# Side-chain replacements in a nanobody against uroporphyrinogen-III synthase

The starting design is a 119-residue nanobody modelled against uroporphyrinogen-III synthase from Nostocales, possibly a single domain of it. All structures and binding effects here are computed, and none is measured.

Target sequence: MMAHIQKFVDHQKSTQSQLEQSFKHSFPQREPIKHLLIGSPKAVTSTIHYLQVIGYASVGDWSPLLPTTNSGEVMSILSRQIQTP

Starting design: QWQLVESGGGLVQAGGSLRLSCTASGFTVSAYVMGWYRQTAGNEREWVAFIYPDGKTLYADSVKGRFTISRDNAKNTVYLQMNSLKPEDTAVYYCATLRTIDGDYYYYWGQGTPVTVSS

Predicted complex (target, then binder):
Amino acid sequence: MMAHIQKFVDHQKSTQSQLEQSFKHSFPQREPIKHLLIGSPKAVTSTIHYLQVIGYASVGDWSPLLPTTNSGEVMSILSRQIQTP
Amino acid sequence: QWQLVESGGGLVQAGGSLRLSCTASGFTVSAYVMGWYRQTAGNEREWVAFIYPDGKTLYADSVKGRFTISRDNAKNTVYLQMNSLKPEDTAVYYCATLRTIDGDYYYYWGQGTPVTVSS
């Protein structure tokens, strides 16, 4: 059985990026941002919850907790497009 | 082609024990961080335990003291020993690994093995 694969990176090749370039004059520019939260499991989880409380991102938008190369350390990844002035 | 095959899931009474196995092919389990995740219906997949290449382990608080992750490098297999099982442990369990290619993170997992803990 083949392993299922999910890439945890921003979607830089999306059709959305091409459409945004096409309509640049009609819309404010959107910029990609990648967030990595790195720390203890409690610290990462608490920060994700706080970001939902203040309305920045939903808890479900973040990747599951992933390991880093440092024992005891985890990370979570969120990629999104943001609107800049 | 990387493959991960989970086995050992089933129905067990609360307070019981179960051992899950994950056999890998296409890569060596000792060269990567290996882990177990679980998912209940309608919820996000959550981490359960990691085992690092150096043999150190990390556990979610909900399973500490009850679950043990281990590996047998000769069999290219990772285990999850689950003791003192609770109905809240009912989930589909996935063996997984993370690979870094050119600065990007790729998450690989198997088909999952269902575990049901009856009260």

Numbering runs sequentially along each chain and follows no antibody scheme. The binder's CDR1, CDR2 and part of CDR3 gather around a target loop running from Pro64 to Glu73. CDR3 and nearby framework residues also form backbone hydrogen bonds with the target's N-terminal segment. Each round makes one replacement in the current lead, the best binder so far.

## Round 1: p.Tyr52Gln

Problem: Tyr52 in CDR2 touches target Pro67, Asn70 and Ser71 and hydrogen-bonds to the Glu73 backbone. What affinity change is expected for p.Tyr52Gln?

Solution: A large decrease, so the starting design stays. The variant cannot be placed reliably. Glutamine can form hydrogen bonds, but probably cannot substitute for a broad ring lying against the loop.

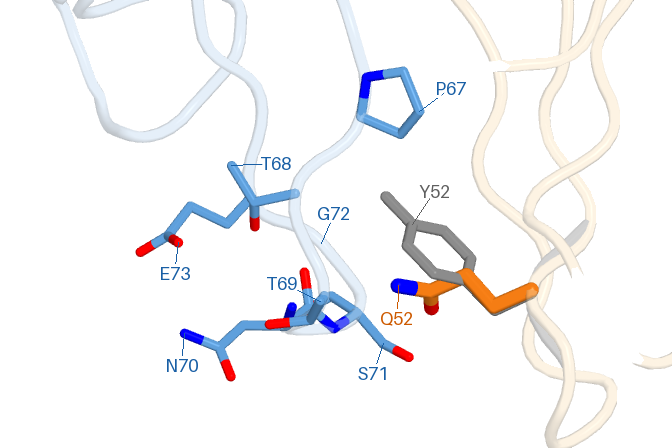
Replacement p.Tyr52Gln is laid onto the earlier pose, with the old side chain gray, the new one orange and target Pro67 through Glu73 blue. Dashes in these pictures mark polar contacts in a single prediction; a bond that most other predictions lack is treated as absent in the text.

## Round 2: p.Leu98Val

Problem: Leu98 in CDR3 rests against target Leu66. Is p.Leu98Val predicted to make the binder less effective?

Solution: No, more effective, and the variant becomes the current lead. Valine touches target Pro67 as well as Leu66, although contacts elsewhere with target Ile5 and Val9 disappear. A shorter nonpolar side chain may let the loop settle closer.

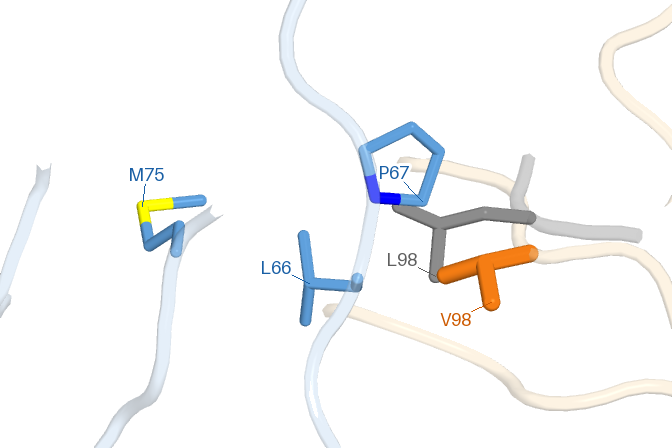
Replacement p.Leu98Val is shown with target Leu66, Pro67 and Met75.

## Round 3: p.Tyr107Pro

Problem: Tyr107 in CDR3 pairs its backbone with target Gln6, touches Pro64, and hydrogen-bonds to Ser63 and the Pro64 backbone. Does p.Tyr107Pro help or hurt predicted binding?

Solution: It hurts and is dropped. Proline finds no steady partner, and the binder shifts, gaining polar contacts with target Lys34 and Gly72 but losing contacts with Met1, Met2 and Lys7. Proline has neither a backbone NH nor a hydroxyl, and in this lead the gains apparently do not cover the losses.

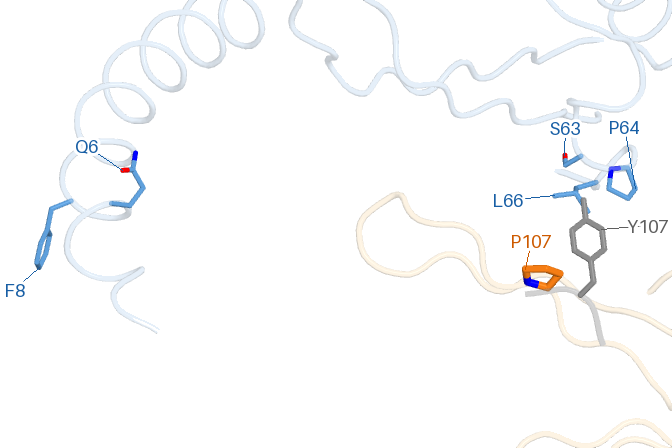
Replacement p.Tyr107Pro is shown with target Gln6, Ser63 and Pro64.

## Round 4: p.Tyr107Asn

Problem: Binder Tyr107 still engages target Gln6, Ser63 and Pro64. After p.Tyr107Asn, does predicted binding go down?

Solution: Yes, it goes down, and tyrosine stays. The variant's placement is uncertain. Asparagine retains a backbone NH, which suggests that this group alone cannot preserve tyrosine's contribution.

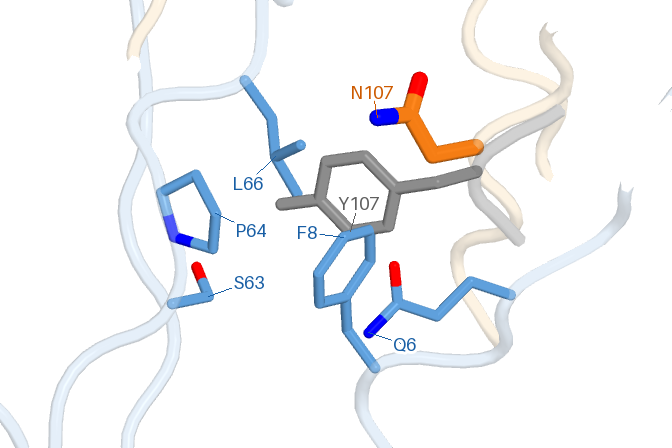
Replacement p.Tyr107Asn is shown with target Gln6, Ser63 and Pro64.

## Round 5: p.Leu58Arg

Problem: Leu58 in CDR2 lies against target Gly72. What is the expected affinity change for p.Leu58Arg?

Solution: A large decrease, so leucine remains. No dependable arrangement emerges. Contact with glycine means a close approach to the target backbone, which may leave little room for a long, charged side chain.

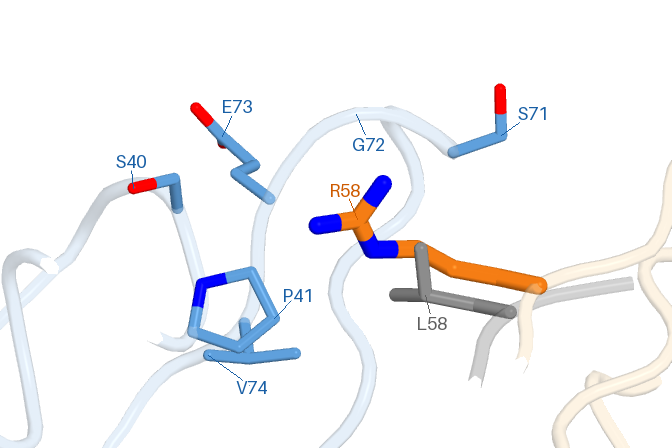
Replacement p.Leu58Arg is shown with target Pro41, Gly72 and Glu73.

## Round 6: p.Val33Met

Problem: Val33 in CDR1 touches target Pro67. Is p.Val33Met expected to render the binder less effective?

Solution: Yes, less effective, and it is set aside. Methionine keeps that contact and also reaches target Thr68. Its length and flexibility may cost more than the added contact returns.

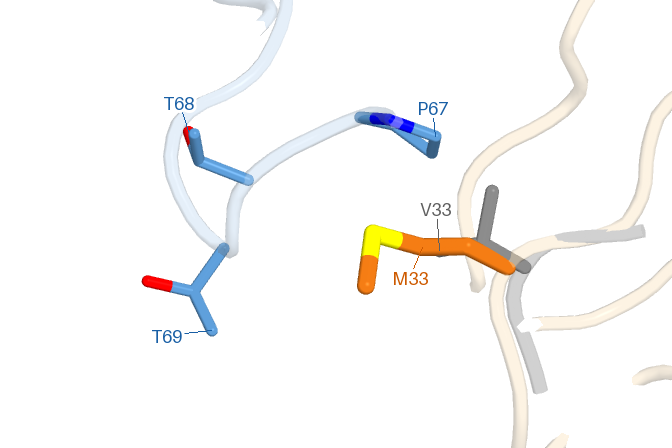
Replacement p.Val33Met is shown with target Pro67, Thr68 and Thr69.

## Round 7: p.Val98Tyr

Problem: Binder Val98 sits against target Leu66 and Pro67. Does p.Val98Tyr help or hurt modelled binding?

Solution: It hurts, so valine stays. The model gives no trustworthy contacts, but crowding by the ring is plausible at a site where valine already outperforms the larger leucine.

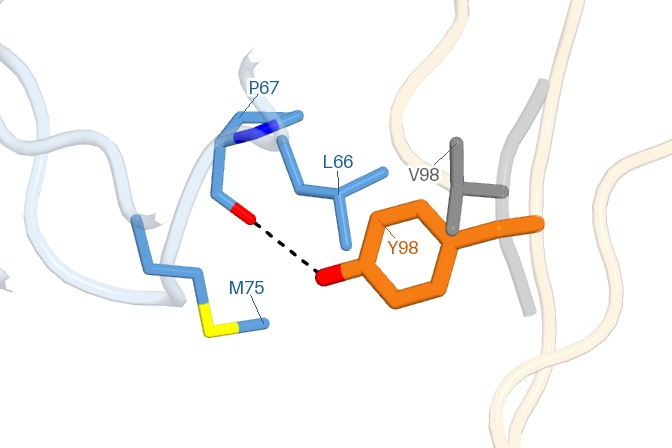
Replacement p.Val98Tyr is shown with target Leu66, Pro67 and Met75.

## Round 8: p.Tyr105Met

Problem: Tyr105 in CDR3 covers target Leu66, Met75 and Ile77, and its backbone pairs with Phe8. Does computed binding fall after p.Tyr105Met?

Solution: Yes, it falls, and the current lead stands. The geometry is left in doubt. Methionine suits a nonpolar patch chemically, but a flexible chain may cover it less well than a flat ring.

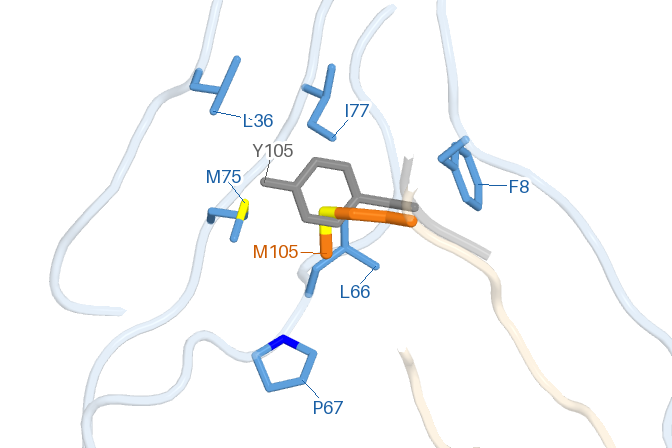
Replacement p.Tyr105Met is shown with target Phe8, Leu66, Met75 and Ile77.

## Round 9: p.Phe50Trp

Problem: Phe50 in CDR2 nestles against target Leu66, Pro67 and Val74. What affinity change is expected for p.Phe50Trp?

Solution: A decrease, so phenylalanine is kept. Tryptophan retains those partners and adds target Leu65. Elsewhere, binder Glu44 meets target Gly60, while binder Gln111 leaves target Met1. These contacts do not explain the decline, though the larger ring may strain the fit.

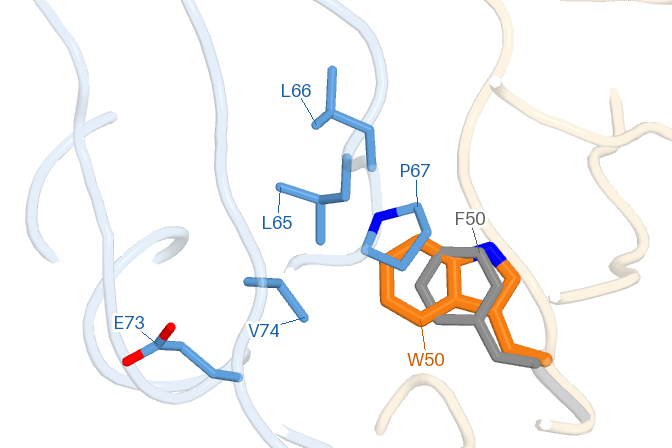
Replacement p.Phe50Trp is shown with target Leu65, Leu66, Pro67 and Val74.

## Round 10: p.Tyr105Glu

Problem: Binder Tyr105 still lies across target Leu66, Met75 and Ile77. Is p.Tyr105Glu predicted to make the binder less effective?

Solution: Yes, far less effective, and it is discarded. The complex cannot be modelled with confidence. Burying a carboxylate against nonpolar residues is costly, which could explain why glutamate fares worse than methionine.

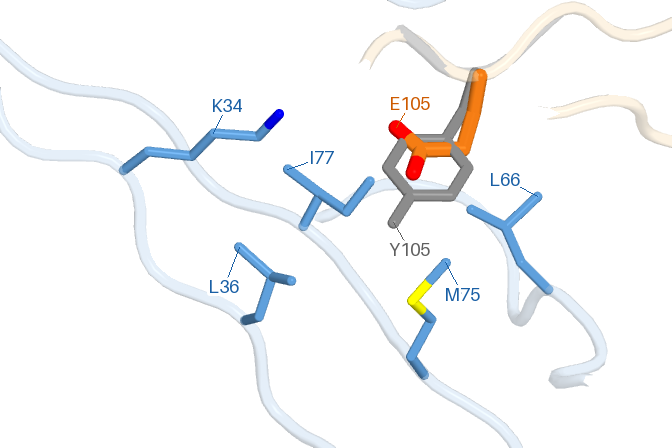
Replacement p.Tyr105Glu is shown with target Leu36, Leu66, Met75 and Ile77.

## Round 11: p.Phe50Tyr

Problem: Binder Phe50 meets target Leu66, Pro67 and Val74. Does p.Phe50Tyr help or hurt predicted affinity?

Solution: It hurts greatly, and phenylalanine stays. No reliable placement is found. The only addition is a hydroxyl, which may be forced into a tight nonpolar space without a hydrogen-bond partner.

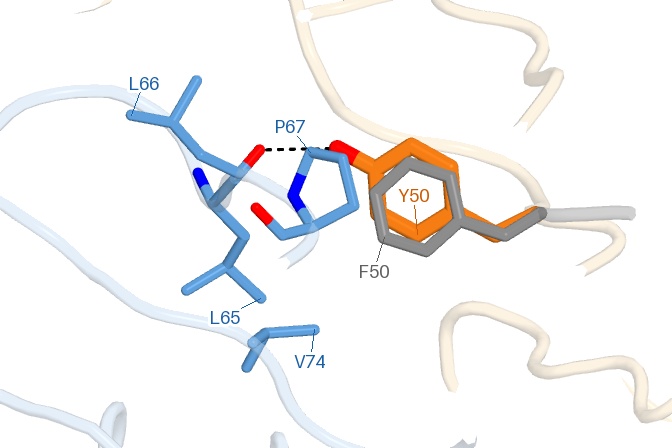
Replacement p.Phe50Tyr is shown with target Leu66, Pro67 and Val74.

## Round 12: p.Tyr52Leu

Problem: In the current lead, Tyr52 touches target Pro67 and Ser71. After p.Tyr52Leu, does modelled binding go down?

Solution: Yes, steeply, so tyrosine is retained. How the variant sits is unclear. With polar glutamine and nonpolar leucine both faring badly, the site probably depends on tyrosine's ring, its hydroxyl or both.

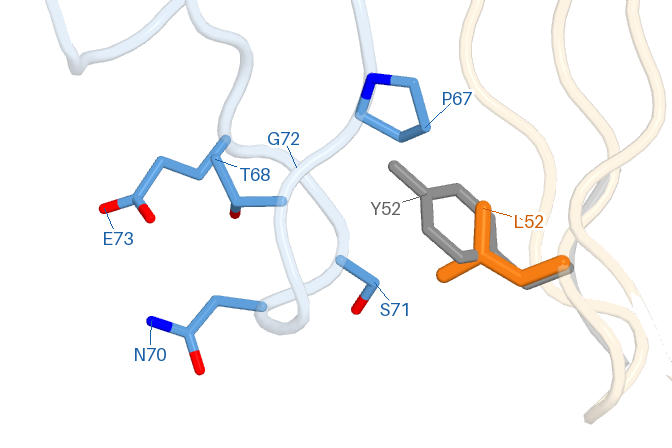
Replacement p.Tyr52Leu is laid onto the earlier pose beside target Pro67, Asn70, Ser71 and Glu73.

## Round 13: p.Val33Ala

Problem: Binder Val33 leans on target Pro67. What is the expected affinity change for p.Val33Ala?

Solution: An increase, and the replacement joins p.Leu98Val in the current lead. Alanine still touches target Pro67, and binder Phe50 now reaches target Leu65. A methyl group seems sufficient here, and the reduced bulk may let neighbouring residues seat better.

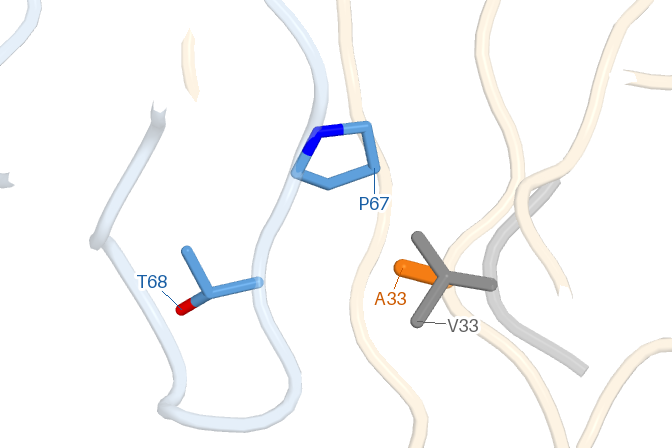
Replacement p.Val33Ala is shown with target Pro67 and Thr68.

## Round 14: p.Tyr107Pro

Problem: Binder Tyr107 now lies against target Phe8 and Leu66, with its backbone still paired to Gln6. Is p.Tyr107Pro expected to render this binder less effective?

Solution: No, more effective, and it is carried forward. Proline touches target Leu66, and the binder shifts so that its Trp109 meets target Pro64. Binder Trp2 and Gln3 lose contacts with the target's N-terminus.

The only sequence difference from round 3 is alanine at binder position 33. That smaller residue may permit a seating in which the rigid proline can reach the loop.

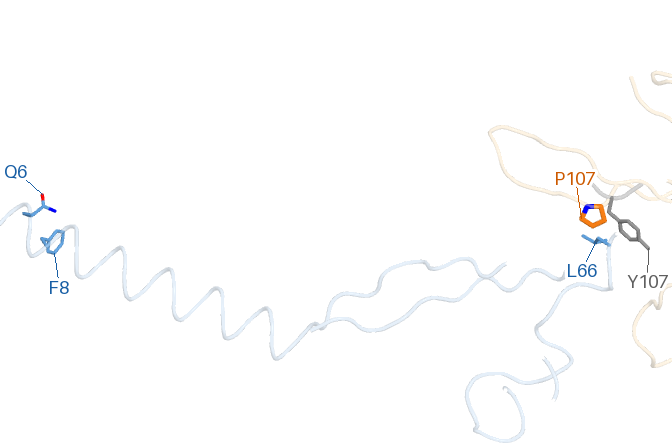
Replacement p.Tyr107Pro is shown with target Gln6, Phe8 and Leu66.

## Round 15: p.Ala33Thr

Problem: Binder Ala33 touches target Pro67. Does p.Ala33Thr help or hurt computed binding?

Solution: It hurts, so alanine stays. Threonine keeps the contact and hydrogen-bonds to the backbone of target Thr68, while binder Tyr105 gains target Ile77. However, binder Tyr37 and Trp109 both lose target Pro64. As with valine and methionine, the extra bulk probably disturbs how the loop sits.

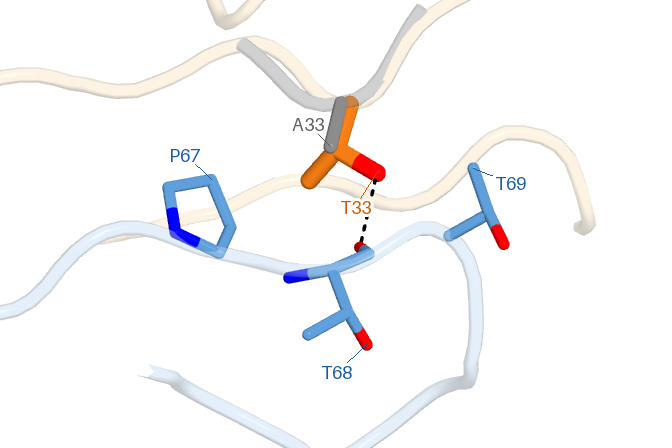
Replacement p.Ala33Thr is shown with target Pro67, Thr68 and Thr69.

## Round 16: p.Pro53Ala

Problem: Pro53 in CDR2 only grazes target Thr69. Does predicted binding drop after p.Pro53Ala?

Solution: No, it stays about level, and the current lead keeps proline. Alanine makes no lasting contact with the target, so this position probably contributes little with either residue.

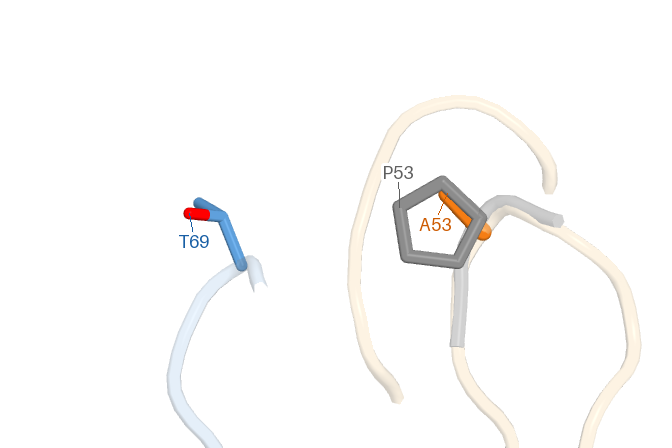
Replacement p.Pro53Ala is shown with target Thr69.

## Round 17: p.Phe50Trp

Problem: With Ala33 and Pro107 now in the binder, its Phe50 still contacts target Leu66, Pro67 and Val74. What affinity change is expected for p.Phe50Trp?

Solution: A large decrease, so it is not adopted. Tryptophan keeps target Leu66 and Pro67 but loses Val74, while binder Lys56 gains target Gly72. Losses in both backgrounds suggest that the larger ring fits this site poorly.

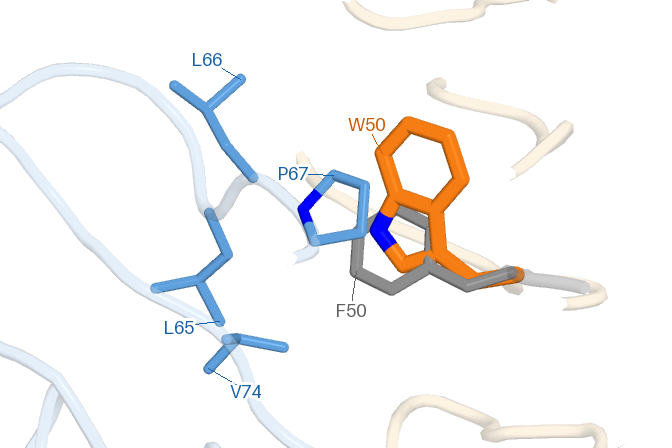
Replacement p.Phe50Trp is shown with target Leu66, Pro67 and Val74.

## Round 18: p.Val98Gln

Problem: Binder Val98 now sits among target Leu66, Pro67 and Met75. Is p.Val98Gln predicted to make the binder less effective?

Solution: Yes, less effective, and valine remains. Glutamine only brushes those residues and target Thr68, and binder Trp109 loses target Pro64. A longer, polar side chain seems ill suited to this compact nonpolar site.

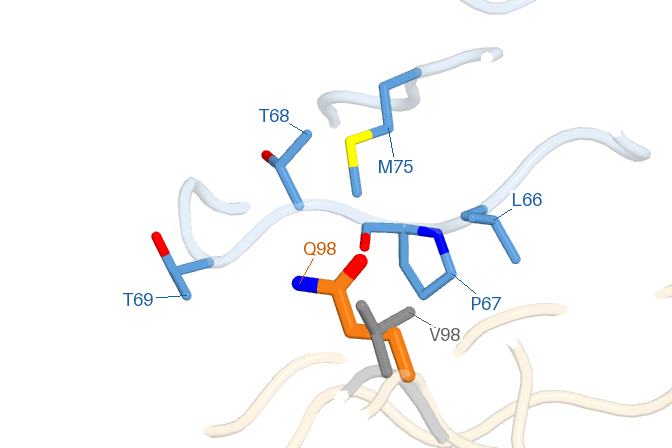
Replacement p.Val98Gln is shown with target Leu66, Pro67, Thr68 and Met75.

## The resulting design

The best design overall comes from round 14 and combines p.Val33Ala, p.Leu98Val and p.Tyr107Pro. Its predicted binding is far better than that of the starting design, and its interface is modelled with confidence.

Final sequence: QWQLVESGGGLVQAGGSLRLSCTASGFTVSAYAMGWYRQTAGNEREWVAFIYPDGKTLYADSVKGRFTISRDNAKNTVYLQMNSLKPEDTAVYYCATVRTIDGDYYPYWGQGTPVTVSS

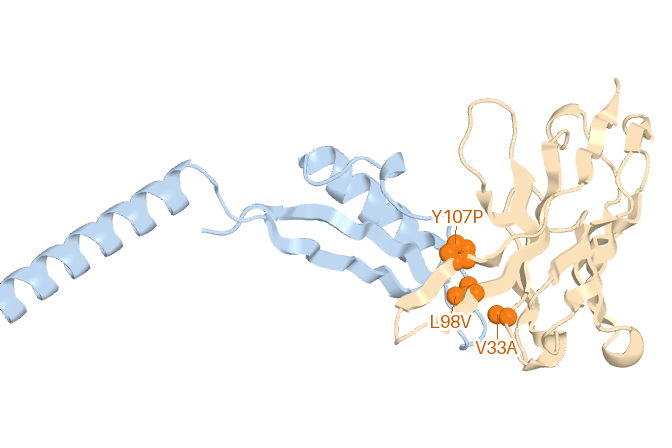
The whole final complex is shown with the target pale blue, the binder pale orange and the side chains that differ from the start as orange spheres.

## What this target wants from a binder

The predictions favor a close fit around the target loop, especially Leu66 and Pro67, and the neighbouring strand residues Val74 and Met75. Contacts with the target's N-terminal segment appear dispensable in the final arrangement.

Aromatic residues appear to carry much of the interface: binder Phe50 against target Leu66, Pro67 and Val74, binder Tyr52 along the loop, and binder Tyr105 on target Leu36 and Met75. Binder Leu58 adds a close contact with target Pro41 and Gly72. Framework Tyr37, Trp47 and Trp109 also touch the target, and binder Asp104 forms a salt bridge with target Lys34, though these positions are untested.

Between the rings, the predictions favor small nonpolar side chains, with alanine at binder position 33 and valine at 98. Proline at 107 is favored only once Ala33 is present, so a replacement's value can depend on the rest of the binder.

The predictions disfavor added bulk at binder positions 33, 50 and 98, even where it brings new contacts. They also argue against giving up tyrosine at 52 or 105, and against putting a hydroxyl at 50, an amide at 98, arginine at 58 or glutamate at 105, where the target offers a largely nonpolar surface.